User: The target is a CoA-binding domain-containing protein from Alphaproteobacteria.

Target sequence: MNSYLTKYSGSKITKILLDTKNIALIEASHDEIKPSNRVMKYLLEHGYKVFPVNSREPHGIIHGMKVFSSLEEIPTKIDMVNIFQKNDMAGLTIQQAIKLKIKYIWTQLDIFNFEEAKKAEKLNHIVIMNRCTKIEHEKLIKK

Starting minibinder: QEKKLEKEFERAAKKYDELEAEIKEAKKKGDKEEAKKLKKEYNKVKAKLIKLAKKLVRLEYAQ

Predicted starting complex, target first:
Amino acid sequence: MNSYLTKYSGSKITKILLDTKNIALIEASHDEIKPSNRVMKYLLEHGYKVFPVNSREPHGIIHGMKVFSSLEEIPTKIDMVNIFQKNDMAGLTIQQAIKLKIKYIWTQLDIFNFEEAKKAEKLNHIVIMNRCTKIEHEKLIKK
Amino acid sequence: QEKKLEKEFERAAKKYDELEAEIKEAKKKGDKEEAKKLKKEYNKVKAKLIKLAKKLVRLEYAQ
Repeated sequence: MNSYLTKYSGSKITKILLDTKNIALIEASHDEIKPSNRVMKYLLEHGYKVFPVNSREPHGIIHGMKVFSSLEEIPTKIDMVNIFQKNDMAGLTIQQAIKLKIKYIWTQLDIFNFEEAKKAEKLNHIVIMNRCTKIEHEKLIKK
Repeated sequence: QEKKLEKEFERAAKKYDELEAEIKEAKKKGDKEEAKKLKKEYNKVKAKLIKLAKKLVRLEYAQ
């Protein structure tokens, strides 16, 4: 069955979150009211290494982490790409994650790309769509 | 209410997969008019899937 179902068992989500250490977060923002900023802070506070990516403003520091211009420039192996981009941009990021052999591909709320997600799953990536990593972690891990 | 939405989502997902296969077959046969007609229905079902998926996750997160 396909990732576009977007109903995942709690055990599947738990396994992904426990198996993850290094997260690339796209597109990162300095704006504290943006979900990408808030989710990045939460993940850092709960034991994840988060590498912010912003292709348009690849400078500065967000929550103490250097901003990278692309996934490829991150010098550490990435376990998960956490995608805050919508529409075709999310699809391009999924394609890059496939090329870089990133195991977990996770789109945040309201972000769908059924075609690229299906391609990724056929290539043995694990895809989560339309879910919030922070909310899932609060429910399943932090308690 | 959530179980009814889940069943509606699963039915739409099945129709989405069927339409994708039919479009591929129409293109293979060179039937451009049939492929265009099927793509229109495919996009309607895709929009329905997205709407249902958003509702389902929101209901789950509200609990």

Expert: Nothing here is measured; every structure and outcome is predicted.

User: Classify the effect of threonine in place of the binder's Ala53: is predicted binding increased, decreased or unchanged?

Expert: Greatly decreased. Ala53 rests against target Phe112, and its backbone hydrogen-bonds to target Asn130. The mutant has no reliable pose, suggesting too little room for a branched side chain.

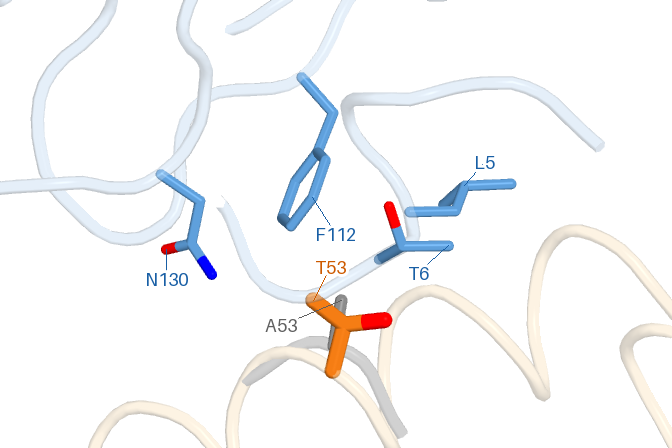
Threonine (orange) in place of Ala53 (gray), with target Phe112 and Asn130 in blue. These views use one predicted model apiece and draw its polar contacts as dashes; the text goes by what most predictions agree on, which may be fewer bonds.

User: Judge aspartate in place of Val57: does predicted binding drop?

Expert: Yes, steeply. Val57 grazes target Thr6, Leu109, Asn130 and Arg131. Aspartate leaves no convincing complex, perhaps because its charge would be partly buried.

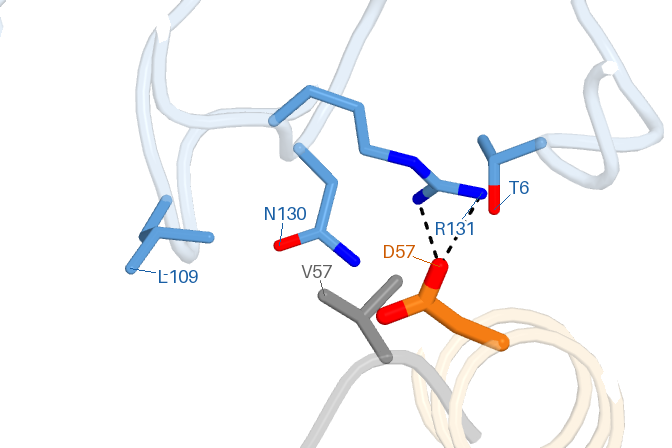
Aspartate in place of Val57, near target Leu109, Asn130 and Arg131.

User: Do glutamate in place of Lys24 and threonine in place of Val57 render the binder less effective?

Expert: No, it is predicted to be more effective, and becomes the running best. Threonine keeps valine's shape while adding hydrogen bonds to target Asn130 and Arg131, though binder Ala53 loses its bond. Position 24 makes no lasting contact either way, so threonine is the likelier cause, but neither mutation is isolated.

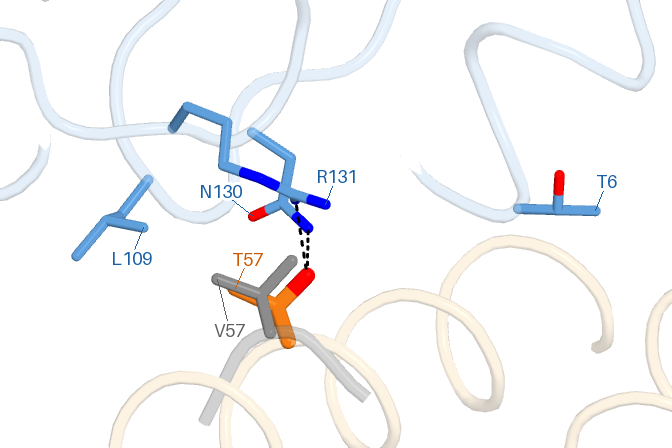
Threonine in place of Val57, near target Asn130 and Arg131.

User: Is the mutant with phenylalanine in place of Ala53 expected to bind worse?

Expert: Yes, far worse. Alanine fits against target Phe112, whereas phenylalanine yields no dependable pose. As with threonine here, crowding seems likely.

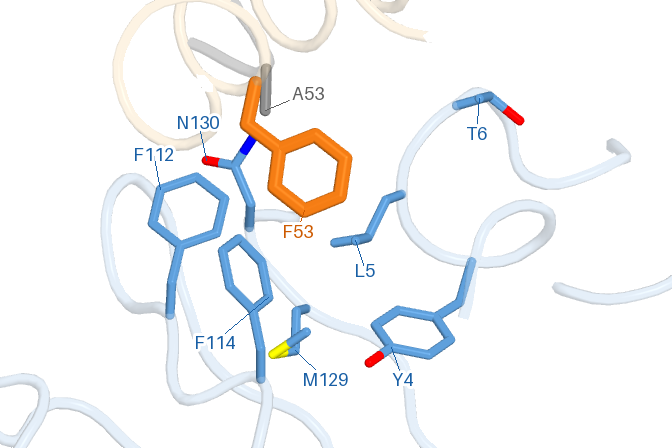
Phenylalanine in place of Ala53, overlaid on the earlier pose near target Phe112 and Asn130.

User: Would tyrosine in place of Phe9, with glutamine in place of Tyr16, be preferred over the running best?

Expert: No, the running best is predicted to bind far better. Its Phe9 touches target Thr6 and its Tyr16 meets target Phe114, while the mutant cannot be placed with confidence. The added hydroxyl, the lost ring or both could be responsible.

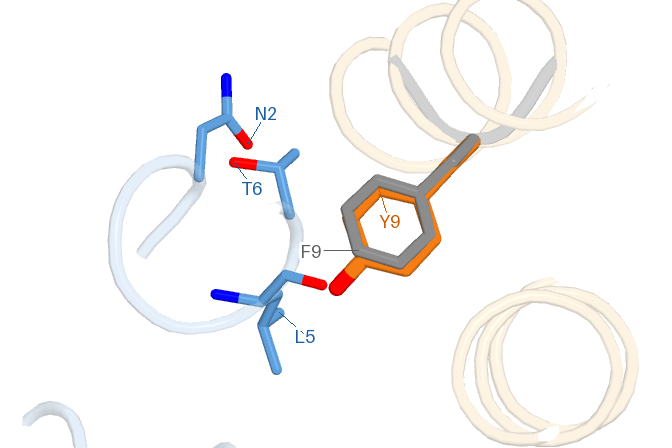
Tyrosine in place of Phe9, overlaid on the earlier pose near target Leu5 and Thr6.

User: How would you classify the effect of aspartate in place of Glu20?

Expert: Predicted binding increases, and the mutation is kept. Both acids form a salt bridge with target Lys118. Binder Ala53 regains its bond to target Asn130, while binder Thr57 loses its packing there and its bond to target Arg131. The shorter acid may reseat the binder, but the contacts do not clearly explain the gain.

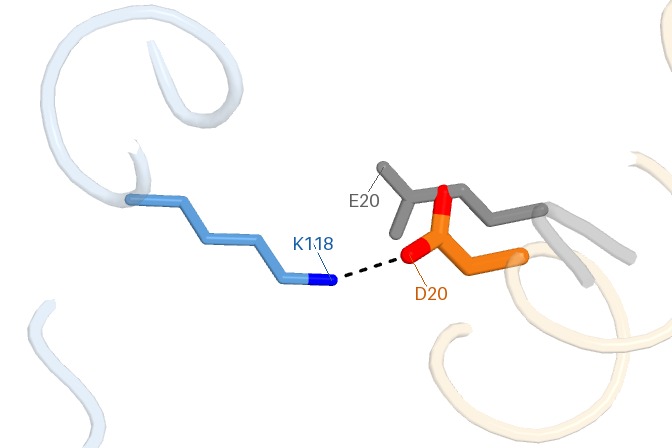
Aspartate in place of Glu20, with target Lys118.

User: Judge leucine in place of both Phe9 and Tyr61: does modelled binding drop?

Expert: Yes, it drops. Position 9 loses its hold on target Tyr4 and Leu5. Binder Tyr61 lies against target Leu109, Arg131, Ile135 and Glu136, hydrogen-bonding to Glu136 and the Cys132 backbone; leucine retains only the Ile135 contact. Either loss could matter.

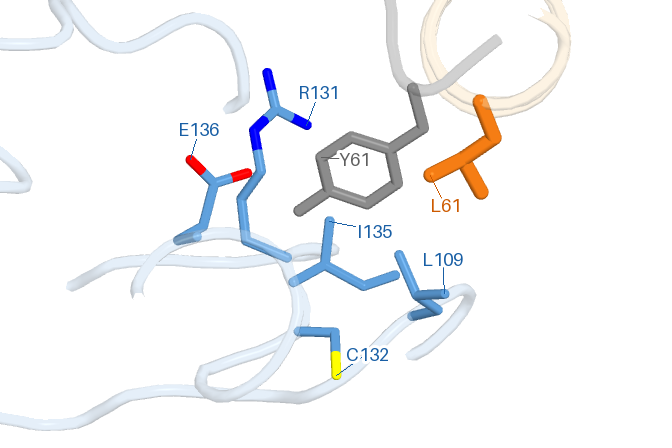
Leucine in place of Tyr61, near target Cys132, Ile135 and Glu136.

User: Does leucine in place of Phe9 alone make the binder less effective?

Expert: No, about equally effective by prediction, and Phe9 stays. Its contacts with target Tyr4 and Leu5 vanish at no apparent cost, which points to losing Tyr61 as the double mutant's problem.

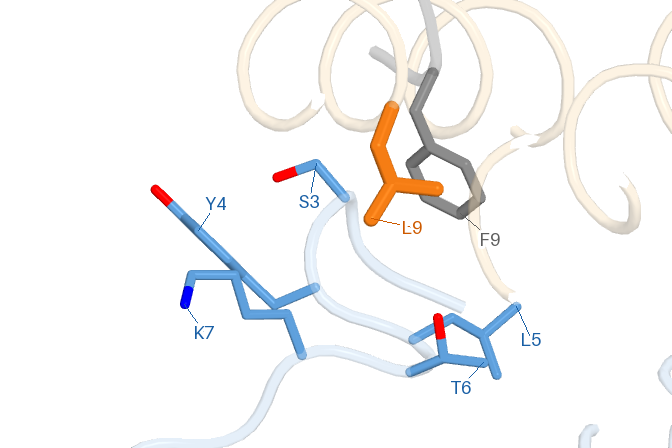
Leucine in place of Phe9, near target Tyr4 and Leu5.

User: Will glutamate in place of Tyr61 make predicted binding worse?

Expert: Yes, much worse, with no trustworthy pose. Glutamate lacks the ring that covers target Leu109 and Ile135, and may repel target Glu136, which tyrosine hydrogen-bonds to.

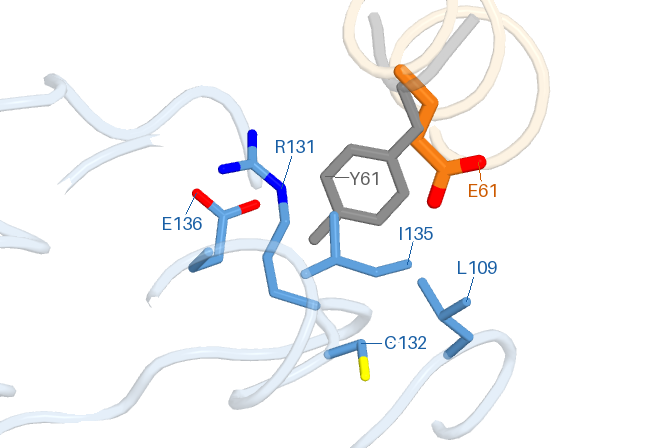
Glutamate in place of Tyr61, near target Leu109, Ile135 and Glu136.

User: Would lysine in place of Glu6 be preferred over the running best?

Expert: No, neither is predicted to bind better, so Glu6 remains. Its salt bridge to target Lys7 disappears in the mutant, but binder Glu10 takes over that pairing, which may compensate.

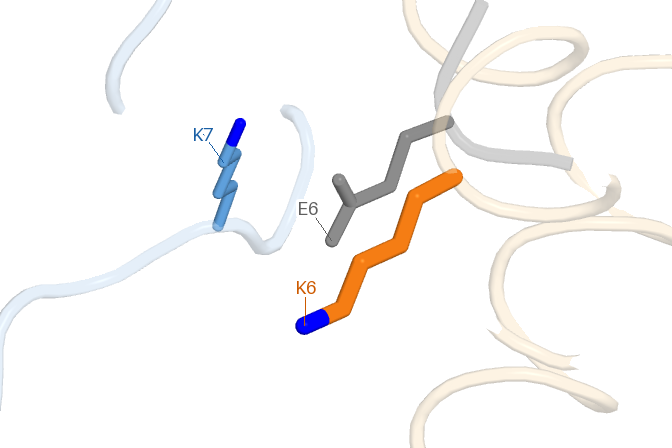
Lysine in place of Glu6, with target Lys7.

User: Classify the effect of leucine in place of Glu60.

Expert: Computed binding is essentially unchanged, and Glu60 stays. It pairs with target Arg131 but also sits near the like charge of target Glu136. Leucine only brushes them, so losing an attraction and a repulsion may even out.

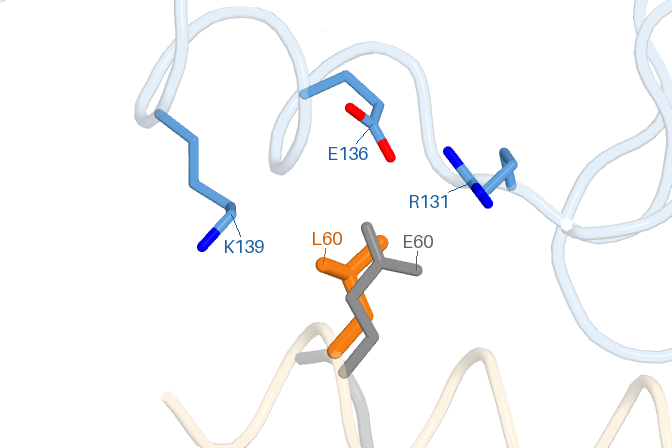
Leucine in place of Glu60, near target Arg131, Glu136 and Lys139.

User: Judge glutamate in place of Thr57: does predicted binding fall?

Expert: Yes, sharply. Threonine hydrogen-bonds to both the backbone and side chain of target Asn130, while glutamate gives no credible complex. Along with the aspartate result, this suggests a tight site unsuited to acids.

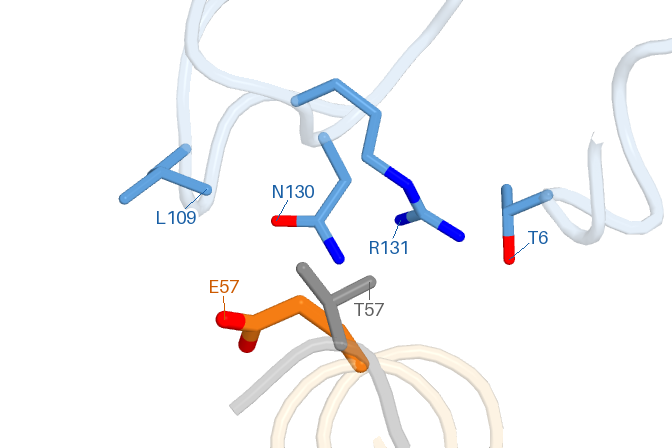
Glutamate in place of Thr57, near target Leu109 and Asn130.

User: Does methionine in place of Asp17 render the binder less effective?

Expert: No, more effective in the predictions, making this the running best. Aspartate touches and hydrogen-bonds to target Tyr4. Methionine instead lies against target Asn2 and Leu5, and binder Tyr16 now reaches Leu5 too. A flexible, nonpolar side chain probably suits that leucine's greasy surface.

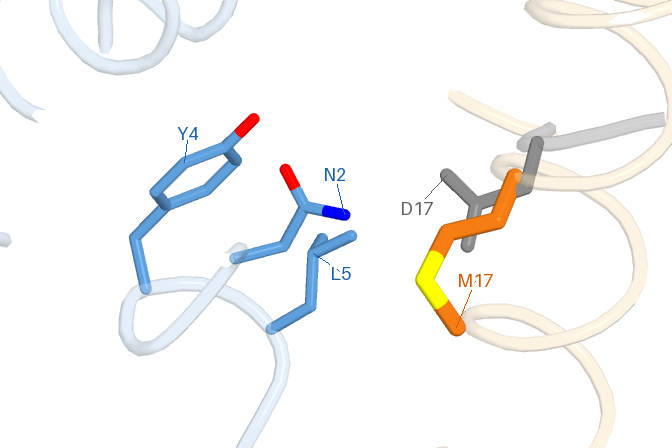
Methionine in place of Asp17, near target Asn2, Tyr4 and Leu5.

User: Is the mutant with tryptophan in place of Lys54 expected to bind worse?

Expert: Yes, worse. Lysine runs along target Asp110 and Phe112, whereas tryptophan keeps only Asp110. Binder Met17 also leaves target Asn2, and binder Lys46 loses its salt bridge to target Glu115, so the bulky ring may shift the binder.

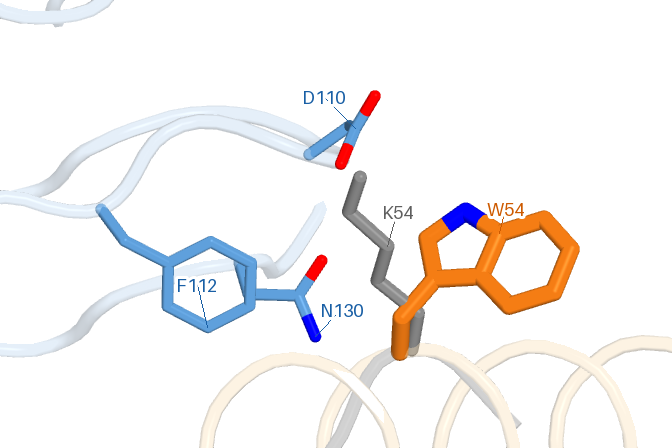
Tryptophan in place of Lys54, near target Asp110 and Phe112.

User: Would glutamine in place of Leu49, with valine in place of Ile50, be preferred over the running best?

Expert: No, the running best has better predicted binding. Both positions still touch target Phe114, valine retains target Phe112, and glutamine adds a hydrogen bond to the target's Tyr4 backbone. However, binder Tyr16 and Met17 lose target Leu5, and Met17 also loses target Asn2. Reduced nonpolar packing may outweigh the new bond, though neither mutation can be singled out.

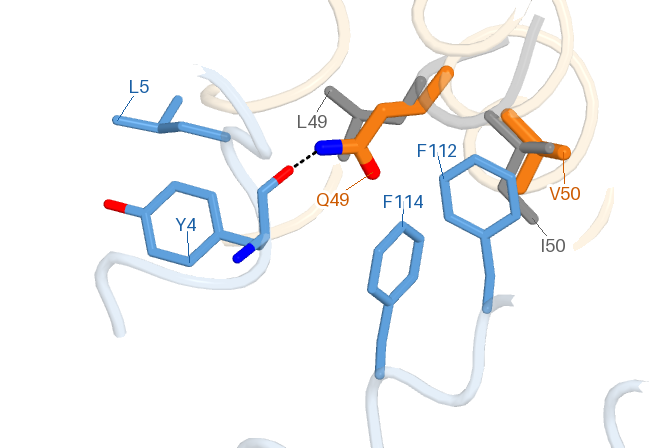
Glutamine in place of Leu49 and valine in place of Ile50, near target Tyr4, Phe112 and Phe114.

User: Classify the effect of tyrosine in place of Leu49.

Expert: Predicted binding is greatly decreased. Leucine nestles against target Phe114, but tyrosine leaves the pose uncertain, possibly because its larger, rigid ring does not fit.

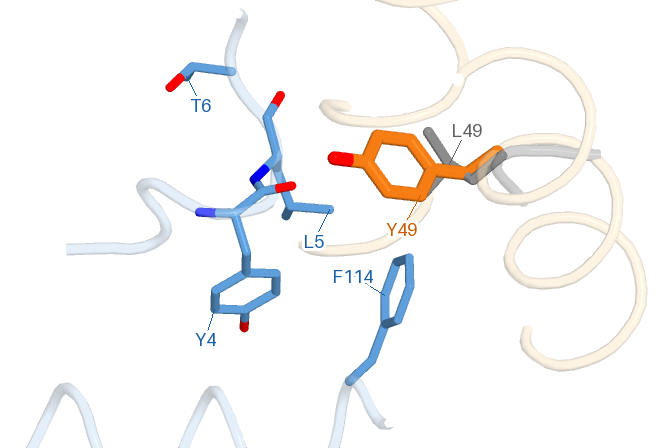
Tyrosine in place of Leu49, overlaid on the earlier pose near target Leu5 and Phe114.

User: Judge tryptophan in place of Tyr61: does modelled binding drop?

Expert: Yes, heavily, and no reliable complex emerges. An aromatic ring alone appears insufficient: tryptophan is bulkier and lacks tyrosine's hydroxyl for bonding to target Cys132 and Glu136.

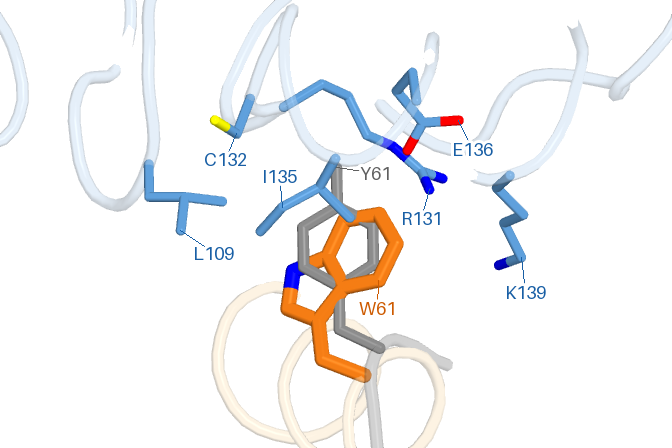
Tryptophan in place of Tyr61, near target Cys132, Ile135 and Glu136.

User: Does asparagine in place of Tyr61 render the binder less effective?

Expert: Yes, far less effective by prediction. Asparagine touches only target Ile135, and binder Glu60 loses a salt bridge to target Lys139. Although polar, asparagine is probably too short to reach tyrosine's hydrogen-bond partners.

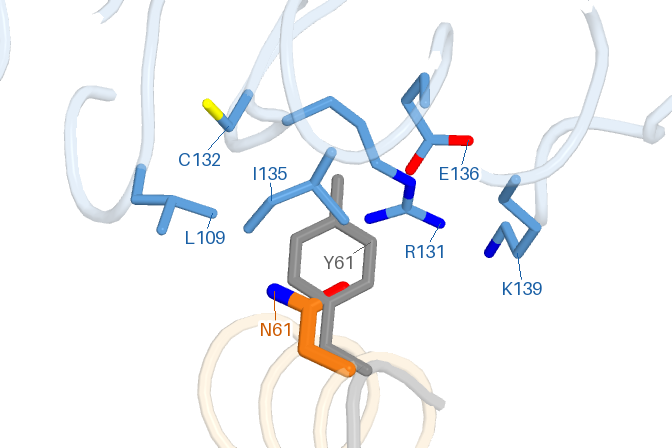
Asparagine in place of Tyr61, near target Ile135, Glu136 and Lys139.

User: Which design is best overall?

Expert: The one with methionine in place of Asp17, aspartate in place of Glu20, glutamate in place of Lys24 and threonine in place of Val57. It is predicted to bind far better than the start.

Final sequence: QEKKLEKEFERAAKKYMELDAEIEEAKKKGDKEEAKKLKKEYNKVKAKLIKLAKKLTRLEYAQ

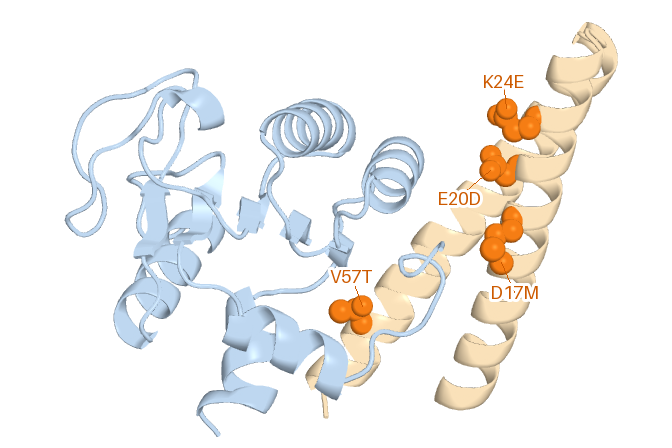
The final complex, with the target pale blue, the binder pale orange and the mutated side chains as orange spheres.

User: What does this target want from a binder?

Expert: The predictions favor a closely fitted second helix. Binder position 61 needs tyrosine, which covers target Leu109 and Ile135 while hydrogen-bonding to Cys132 and Glu136. Beside target Asn130, they favor tiny alanine at 53 and a small, neutral hydrogen-bonder such as threonine at 57. Binder Leu49, Ile50 and Lys54 supply aliphatic packing around target Phe112 and Phe114.

On the first helix, they favor methionine at 17, joining Tyr16 against target Leu5, and aspartate at 20, facing target Lys118. Binder positions 6, 9 and 60 each tolerate the single replacement tried, so a visible contact need not be an important one.

The changes to avoid, by these predictions, are anything larger at 53, acids at 57, bulky rings at 49 or 54, and replacing the binder's Tyr61.